# Mutating a minibinder against a phage gp6-like head-tail connector protein

Target, the phage gp6-like head-tail connector protein: MIVPLADLKVHLRVDHDAEDWLITNIGLAAELRVRNWIGRPIYAAAEDLPPATDPRYNRYQMVADEAIIVAIMQLADRMYQQRSGEGDSQGDAVPPRTVRDLLSGYRVFFPAPEAGEGW

Starting binder, 92 residues: SKKFIKKSKKELKKAGKIEFFKLIRKHFIKYLIYNGLLYEIKNKKDLKKRFEEFLKKVGVKLSPKQYKMILLVLKEKLKSPFGRREAIREYQ

Backbone model:
């Protein structure tokens, strides 16, 4: 995970361990949504990047910077607020405008056209 | 295969809470890959159908909250061709 559980809990203002499974799951979902939006694999640190000889190598692979971390945190907060079952399946297809504005410069030039459709 | 389902049942029974949710996603995605179903999932309805079939096969019951949260991650992993390619690389 790019944003560790401890950091997620600080952002969410959670001071107990009873929801660790939930928050871990939310953090991963937020990270994947950012990855899907920008169309590139994201890694926590430079040492995590696959070398060019690795089958996982992607020429658009990147290390998360502060904008990526803030985007993940904002999505995680949104998902955490909806954890009680208030989520909207259609409203989850596209990230919120504030997140999209943070990520606009990170998108691969030709993103997958099927992303979010019917999901 | 039947051997994969049996191994999945055993491993899921041993897992702690956080590891359980990680393993259930891992084993489900492997199930899709091994059965050639990964690219047949076109929407959320297909995903739910296959996930519920898998849960029945491994004998797992999830609370509505657990189901929703696991499905949220699965949706983000599999909703695009990019995500499906990355899943193959991760789980093969």
């Amino acid at each position: 995970m790019i944003v560790p559980l401890a950091d997620l809990k600080v952002h969410l203002r959670v001071d107990h361990d009873a929801e660790d499974w939930l928050i871990t799951n939310i953090g991963l979902a937020a990270e994947l949504r950012v990855r899907n939006w920008i169309g590139r694999p994201i890694y926590a640190a430079a040492e995590d990047l696959p070398p060019a000889t690795d089958p996982r190598y992607n020429r658009y692979q990147m290390v998360a910077d502060e904008a990526i971390i803030v985007a993940i945190m904002q999505l995680a907060d949104r998902m955490y607020q909806q954890r009680s079952g208030e989520g909207d399946s259609q409203g989850d297809a596209v990230p919120p405008r504030t997140v999209r504005d943070l990520l606009s410069g990170y998108r691969v030039f030709f993103p997958a056209p099927e992303a979010g459709e019917g999901w | 295969s039947k051997k994969f389902i049996k191994k999945s049942k055993k491993e899921l029974k041993k897992a702690g809470k956080i590891e359980f949710f990680k393993l259930i996603r891992k084993h489900f995605i492997k199930y899709l890959i091994y059965n050639g179903l990964l690219y047949e999932i076109k929407n959320k309805k297909d995903l739910k159908k296959r996930f519920e079939e898998f849960l029945k096969k491994v004998g797992v019951k999830l609370s509505p909250k657990q189901y929703k949260m696991i499905l949220l991650v699965l949706k983000e992993k599999l909703k695009s061709p990019f995500g499906r390619r990355e899943a193959i690389r991760e789980y093969q």

The site follows a helical stretch of the target from Asp20 to Asn36, including Trp21, Leu32 and Arg33, and extends to loop residues such as Pro41, Arg83 and the C-terminal Trp119. The binder covers much of it with helix 4, flanked by helices 2 and 5. All structures and mutation effects here are computed, not measured.

Mutations are always in the binder, and each variant is built on and compared with the current lead, initially the starting sequence.

## Leu72→Met/Lys75→Arg/Gly83→Ser

In helix 4, Leu72 rests on target Ala29, while Lys75 lies against target Trp119, near the like-charged Arg33. Gly83, in helix 5, grazes target Arg35.

The variant is a better predicted binder and becomes the lead. Met72 also reaches target Met79, Arg75 hydrogen-bonds to the Trp119 backbone, and Ser83 stays peripheral. The longer side chains may fit better, but their contributions can't be separated.

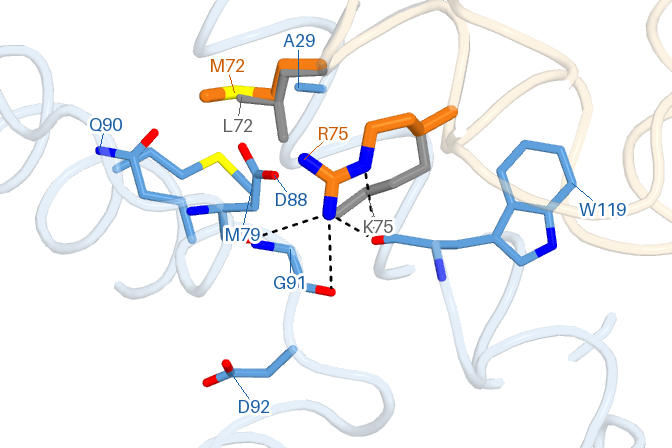
Lys75→Arg and Leu72→Met near target Ala29, Met79 and Trp119, with old side chains gray, new ones orange and target residues blue. The close-ups each come from a single predicted structure, whose polar contacts are dashed; only those that persist from model to model count as bonds in the text.

## Arg25→Phe/Lys68→Phe

Arg25, in helix 2, hydrogen-bonds to target Asn25. Lys68, in helix 4, bonds to the backbone of target Gln82 and Gly85.

This pair is predicted to weaken binding and is dropped. Phe25 meets target Leu28, while Phe68 only brushes target Gly87. Neither ring can replace the lost hydrogen bonds, which probably outweigh the new packing.

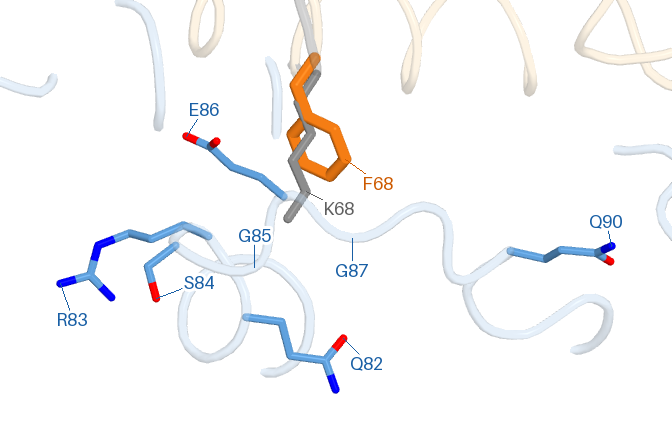
Lys68→Phe beside target Gln82 through Gly87.

## Lys79→Ser

Lys79, in helix 4, contacts target Asn36 and Trp119, with its charge close to target Arg33.

Serine is computed to be favorable and is carried forward. It forms backbone hydrogen bonds with Trp119, while binder Lys42 and Lys44 lose theirs to the target's tail. Relief of repulsion is a plausible reason, although binder Arg75 now sits near Arg33.

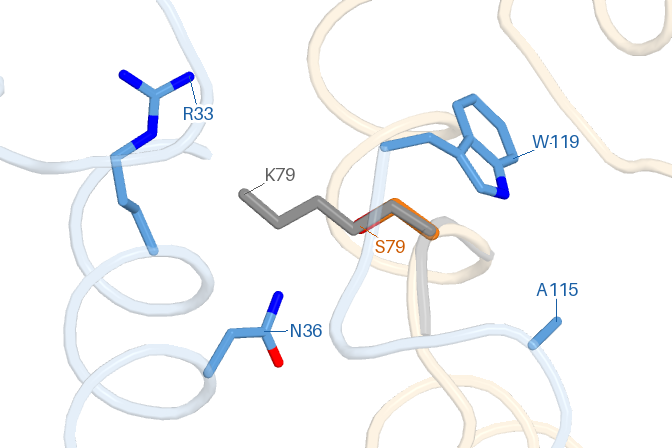
Lys79→Ser with target Arg33, Asn36 and Trp119.

## Lys65→Glu

Lys65, in helix 4, leans on target Trp21 and Leu22, near the positive Arg83.

Predicted binding hardly moves, so the lead stays. Glu65 keeps the Trp21 contact but loses Leu22, and binder Lys68 loses its bond to target Gln82. These losses may cancel any benefit from reversing the charge.

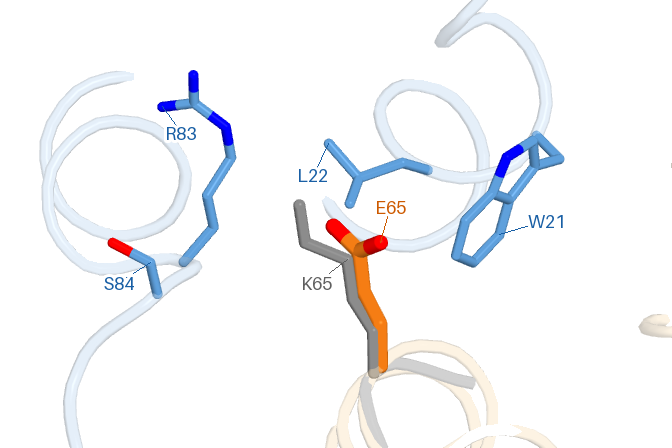
Lys65→Glu with target Trp21, Leu22 and Arg83.

## Gln66→His/Glu76→Lys

Both sit in helix 4. Gln66 touches target Trp21. Glu76 packs against target Ala29, Leu32 and Arg33, forming a salt bridge with Arg33 and hydrogen bonds with Asn36.

The result is a far poorer predicted binder, with no reliable binding pose, and is discarded. A lysine facing Arg33 is the likelier culprit, since it would turn attraction into repulsion.

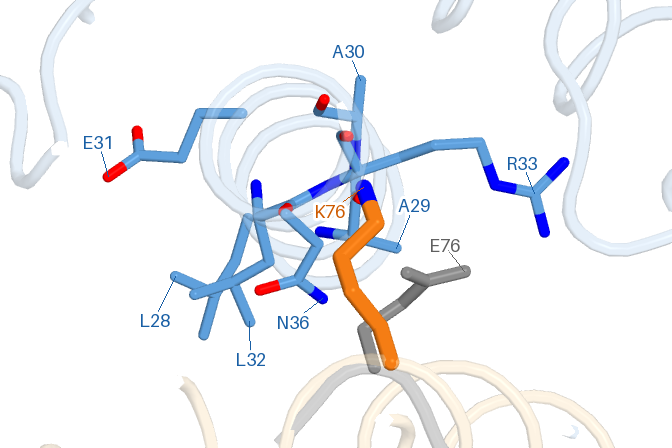
Glu76→Lys, overlaid on the lead's pose, with target Leu32, Arg33 and Asn36.

## Lys17→Glu/Ser79→Lys/Ser83→Gly

Lys17, in helix 2, contacts target Trp21. Ser79 bonds to target Trp119, and Ser83 skims target Arg35 and Asn36.

Together these are predicted to diminish binding, and none is kept. Glu17 still touches Trp21 and Gly83 remains marginal, but Lys79 again lies near target Arg33. That fits the earlier gain from removing this lysine alone.

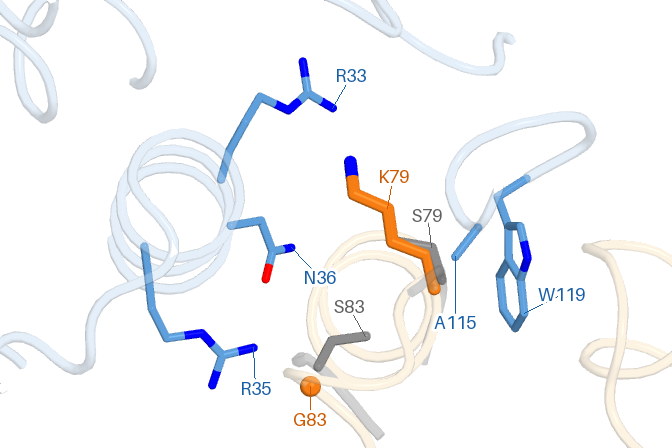
Ser79→Lys and Ser83→Gly with target Arg33, Arg35, Asn36 and Trp119.

## Lys42→Met/Ile70→Leu

Lys42, in a loop, has only glancing contact with target Trp119, as does helix 4's Ile70 with target Asn25.

The computed effect is neutral, leaving the lead in place. Both replacements remain at the fringe, which likely explains the tolerance.

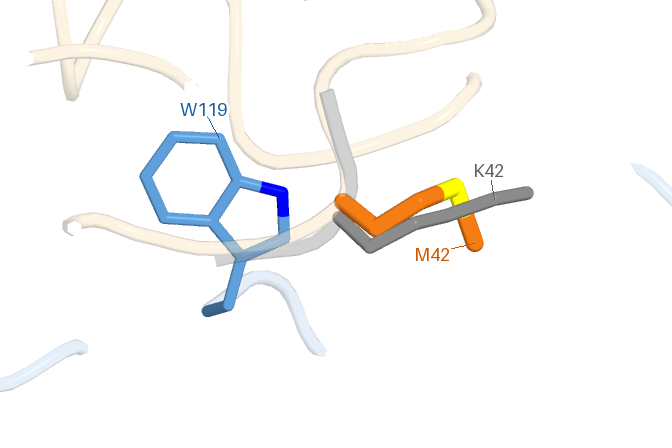
Lys42→Met beside target Trp119.

## Phe21→Ala/Arg75→Tyr/Phe82→Asn

Phe21, in helix 2, packs against target Trp21, and Arg75 bonds to target Trp119. Phe82, in helix 5, covers target Arg35, Asn36 and Gly39 through Pro41.

This combination is computed to be strongly unfavorable and is set aside. No dependable pose emerges. Removing two aromatic contacts and a bonding arginine disturbs separate patches, so no single mutation can be blamed.

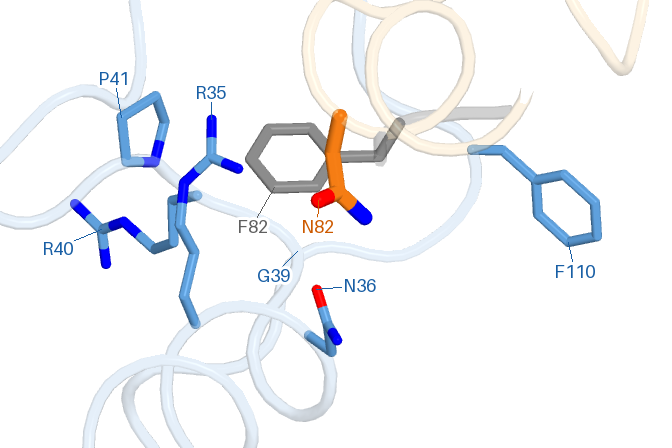
Phe82→Asn with target Arg35, Asn36 and Gly39 through Pro41.

## Phe21→Tyr/Arg25→Ser

These helix 2 residues meet the target's Trp21 and Asn25, respectively.

Binding is predicted to weaken sharply, so the lead stands. Tyr21 still packs on Trp21, but Ser25 has no stable contact. Serine is probably too short to reach Asn25, though tyrosine's hydroxyl may also carry a cost.

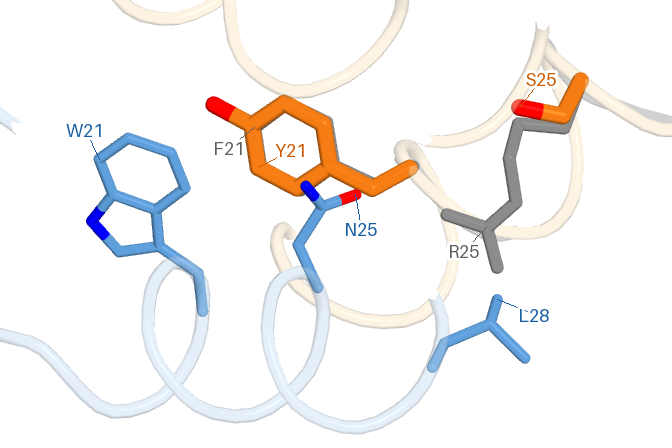
Phe21→Tyr and Arg25→Ser with target Trp21, Asn25 and Leu28.

## Val73→Trp/Arg75→Val/Phe82→Tyr

Val73, in helix 4, nestles against target Asn25, Leu28 and Ala29. Arg75 engages target Trp119, and Phe82 covers the patch around target Pro41.

The variant is a much poorer predicted binder and goes no further. Its placement is uncertain, but tryptophan may be too large where the helices meet, and valine cannot reproduce arginine's side-chain hydrogen bonding.

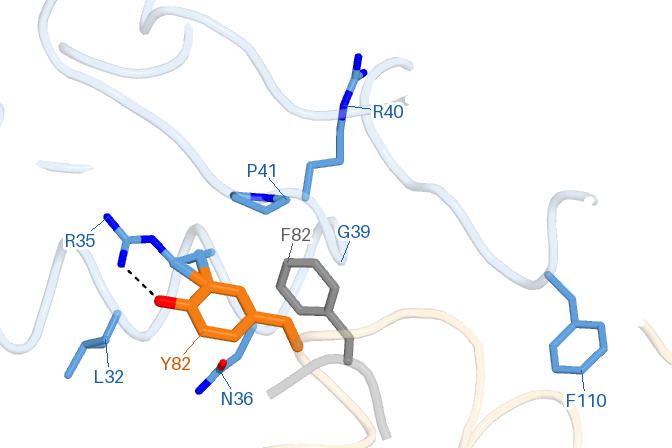
Phe82→Tyr with target Arg35, Asn36 and Gly39 through Pro41.

## Lys44→Glu/Met72→Phe

Lys44, in helix 3, touches target Trp119 and forms a salt bridge with target Asp88. Met72 contacts target Ala29 and Met79.

The pair is predicted to diminish binding greatly and is rejected. Without a trustworthy pose, the cause is open: Glu44 could repel Asp88, or a rigid ring may not fit where flexible methionine does.

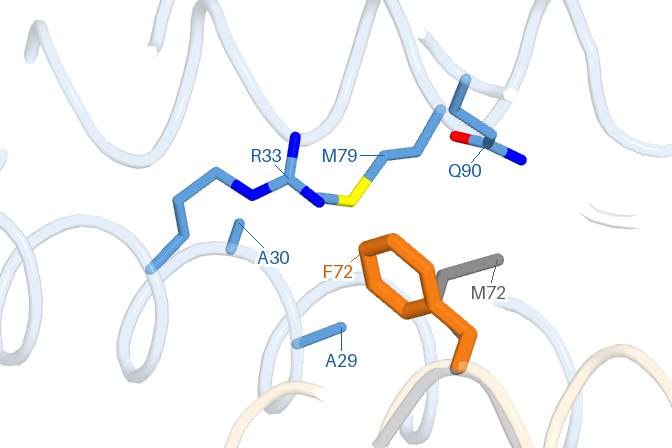
Met72→Phe, overlaid on the lead's pose, with target Ala29, Arg33 and Met79.

## Pro81→Val/Arg89→Lys

In helix 5, Pro81 grazes target Pro113, Gly116 and Glu117, while Arg89 lies against target Arg56.

These mutations are computed to be highly unfavorable, giving no credible pose, and are dropped. The sparse contacts don't explain so large an effect. Proline may help shape the start of its helix.

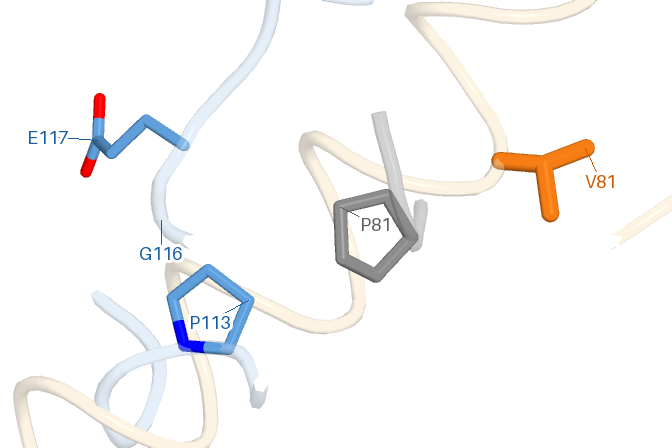
Pro81→Val, overlaid on the lead's pose, with target Pro113, Gly116 and Glu117.

## Leu78→Phe

Leu78, in helix 4, scarcely reaches target Trp119.

Phenylalanine makes a poorer predicted binder, so leucine stays. The ring does pack on Trp119, but binder Ser79 loses its hydrogen bonds there while Lys44 regains one to target Gly118. The added bulk may push the tail into a less favorable fit.

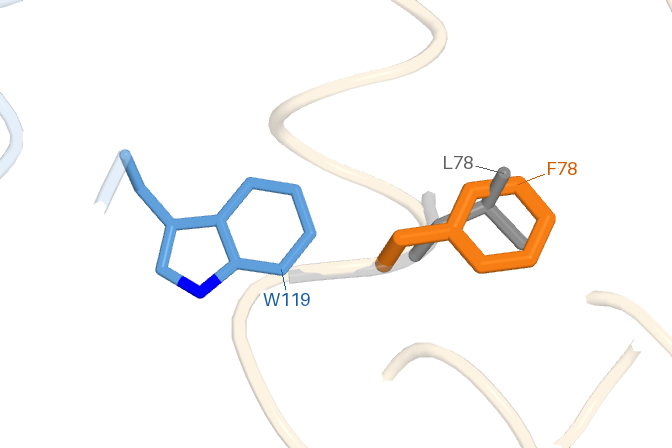
Leu78→Phe beside target Trp119.

## Glu76→Lys/Ser83→His/Arg89→Ala

Glu76 pairs with target Arg33, Ser83 skims target Arg35 and Asn36, and Arg89 contacts target Arg56.

Predicted binding is far weaker, with no convincing pose, and the lead is retained. Lys76 is again a suspect, although both variants that replace Arg89 also fare badly.

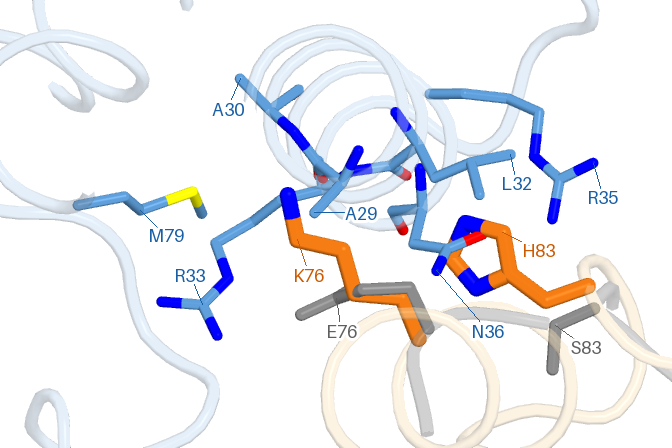
Glu76→Lys and Ser83→His, overlaid on the lead's pose, with target Arg33, Arg35 and Asn36.

## Gln66→His/Glu76→Leu/Phe82→Leu

Gln66 touches target Trp21, Glu76 engages target Arg33 and Asn36, and Phe82 spans target Arg35 and the loop around Pro41.

Predicted binding is about the same, and the lead does not change. His66 keeps the Trp21 contact, Leu76 packs against target Ala29, Leu32, Arg33 and Gly91, and Leu82 covers most of phenylalanine's patch. The salt bridge therefore looks dispensable here, suggesting that the trouble with Lys76 is its positive charge.

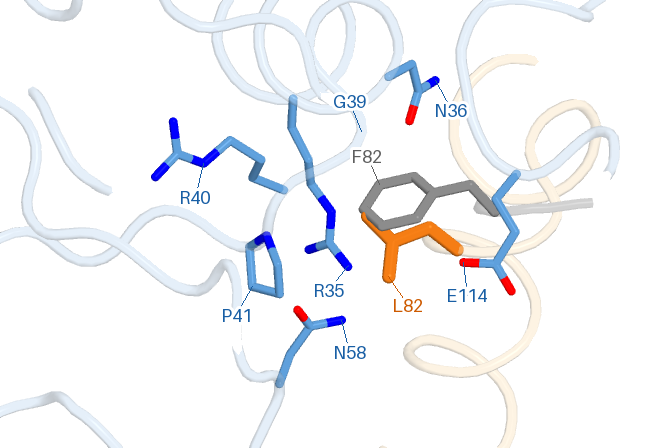
Phe82→Leu with target Arg35 and Gly39 through Pro41.

## Lys17→Glu/Ile70→Thr

Lys17 lies against target Trp21, and Ile70 just reaches target Asn25.

This pair is predicted to boost binding and becomes the lead. Both positions keep similar contacts. Elsewhere, binder Ile18 gains target Asp20, and Lys42 and Lys44 recover backbone bonds to the target's tail as Ser79 loses its own. The contacts don't clearly explain the gain, and neither mutation is tested alone.

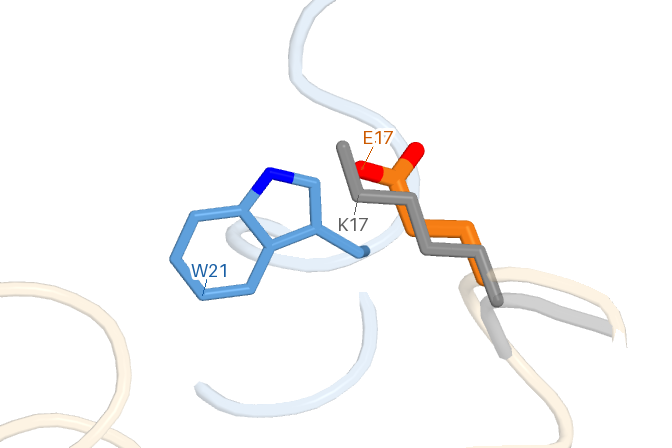
Lys17→Glu beside target Trp21.

## The final design

The best design carries Lys17→Glu/Ile70→Thr/Leu72→Met/Lys75→Arg/Lys79→Ser/Gly83→Ser. It is a far better predicted binder than the start, with a confidently modelled interface.

Final sequence: SKKFIKKSKKELKKAGEIEFFKLIRKHFIKYLIYNGLLYEIKNKKDLKKRFEEFLKKVGVKLSPKQYKMTLMVLREKLSSPFSRREAIREYQ

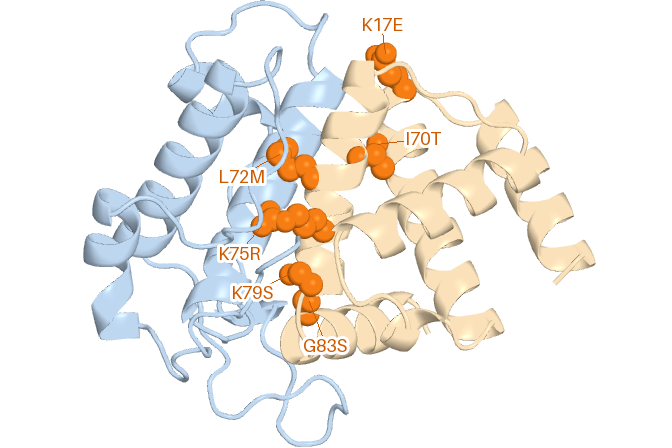
The final complex, with the target pale blue, the binder pale orange and side chains that differ from the start as orange spheres.

## What this target wants

The predictions favor a close-fitting helix 4, with Met69, Met72 and Val73 against the target helix around Asn25 and Ala29. Binder Ile18 and Phe21 cover target Trp21, and position 82 takes phenylalanine, or apparently leucine, near target Pro41. Long hydrogen-bond donors seem to suit binder positions 25, 68 and 75, though none is tested alone.

Near target Arg33, the predictions favor serine over lysine at binder position 79, and glutamate or leucine at 76. Binder Lys44, Leu47 and Arg75 help cradle target Trp119, where the exact backbone bonding varies among favorable designs.

The changes to avoid, by these predictions, are lysine at 76 or 79 and phenylalanine at 78. Aromatic rings at 72 or 73, glutamate at 44, and replacing Pro81 or Arg89 also look risky, but that evidence comes only from combined mutations.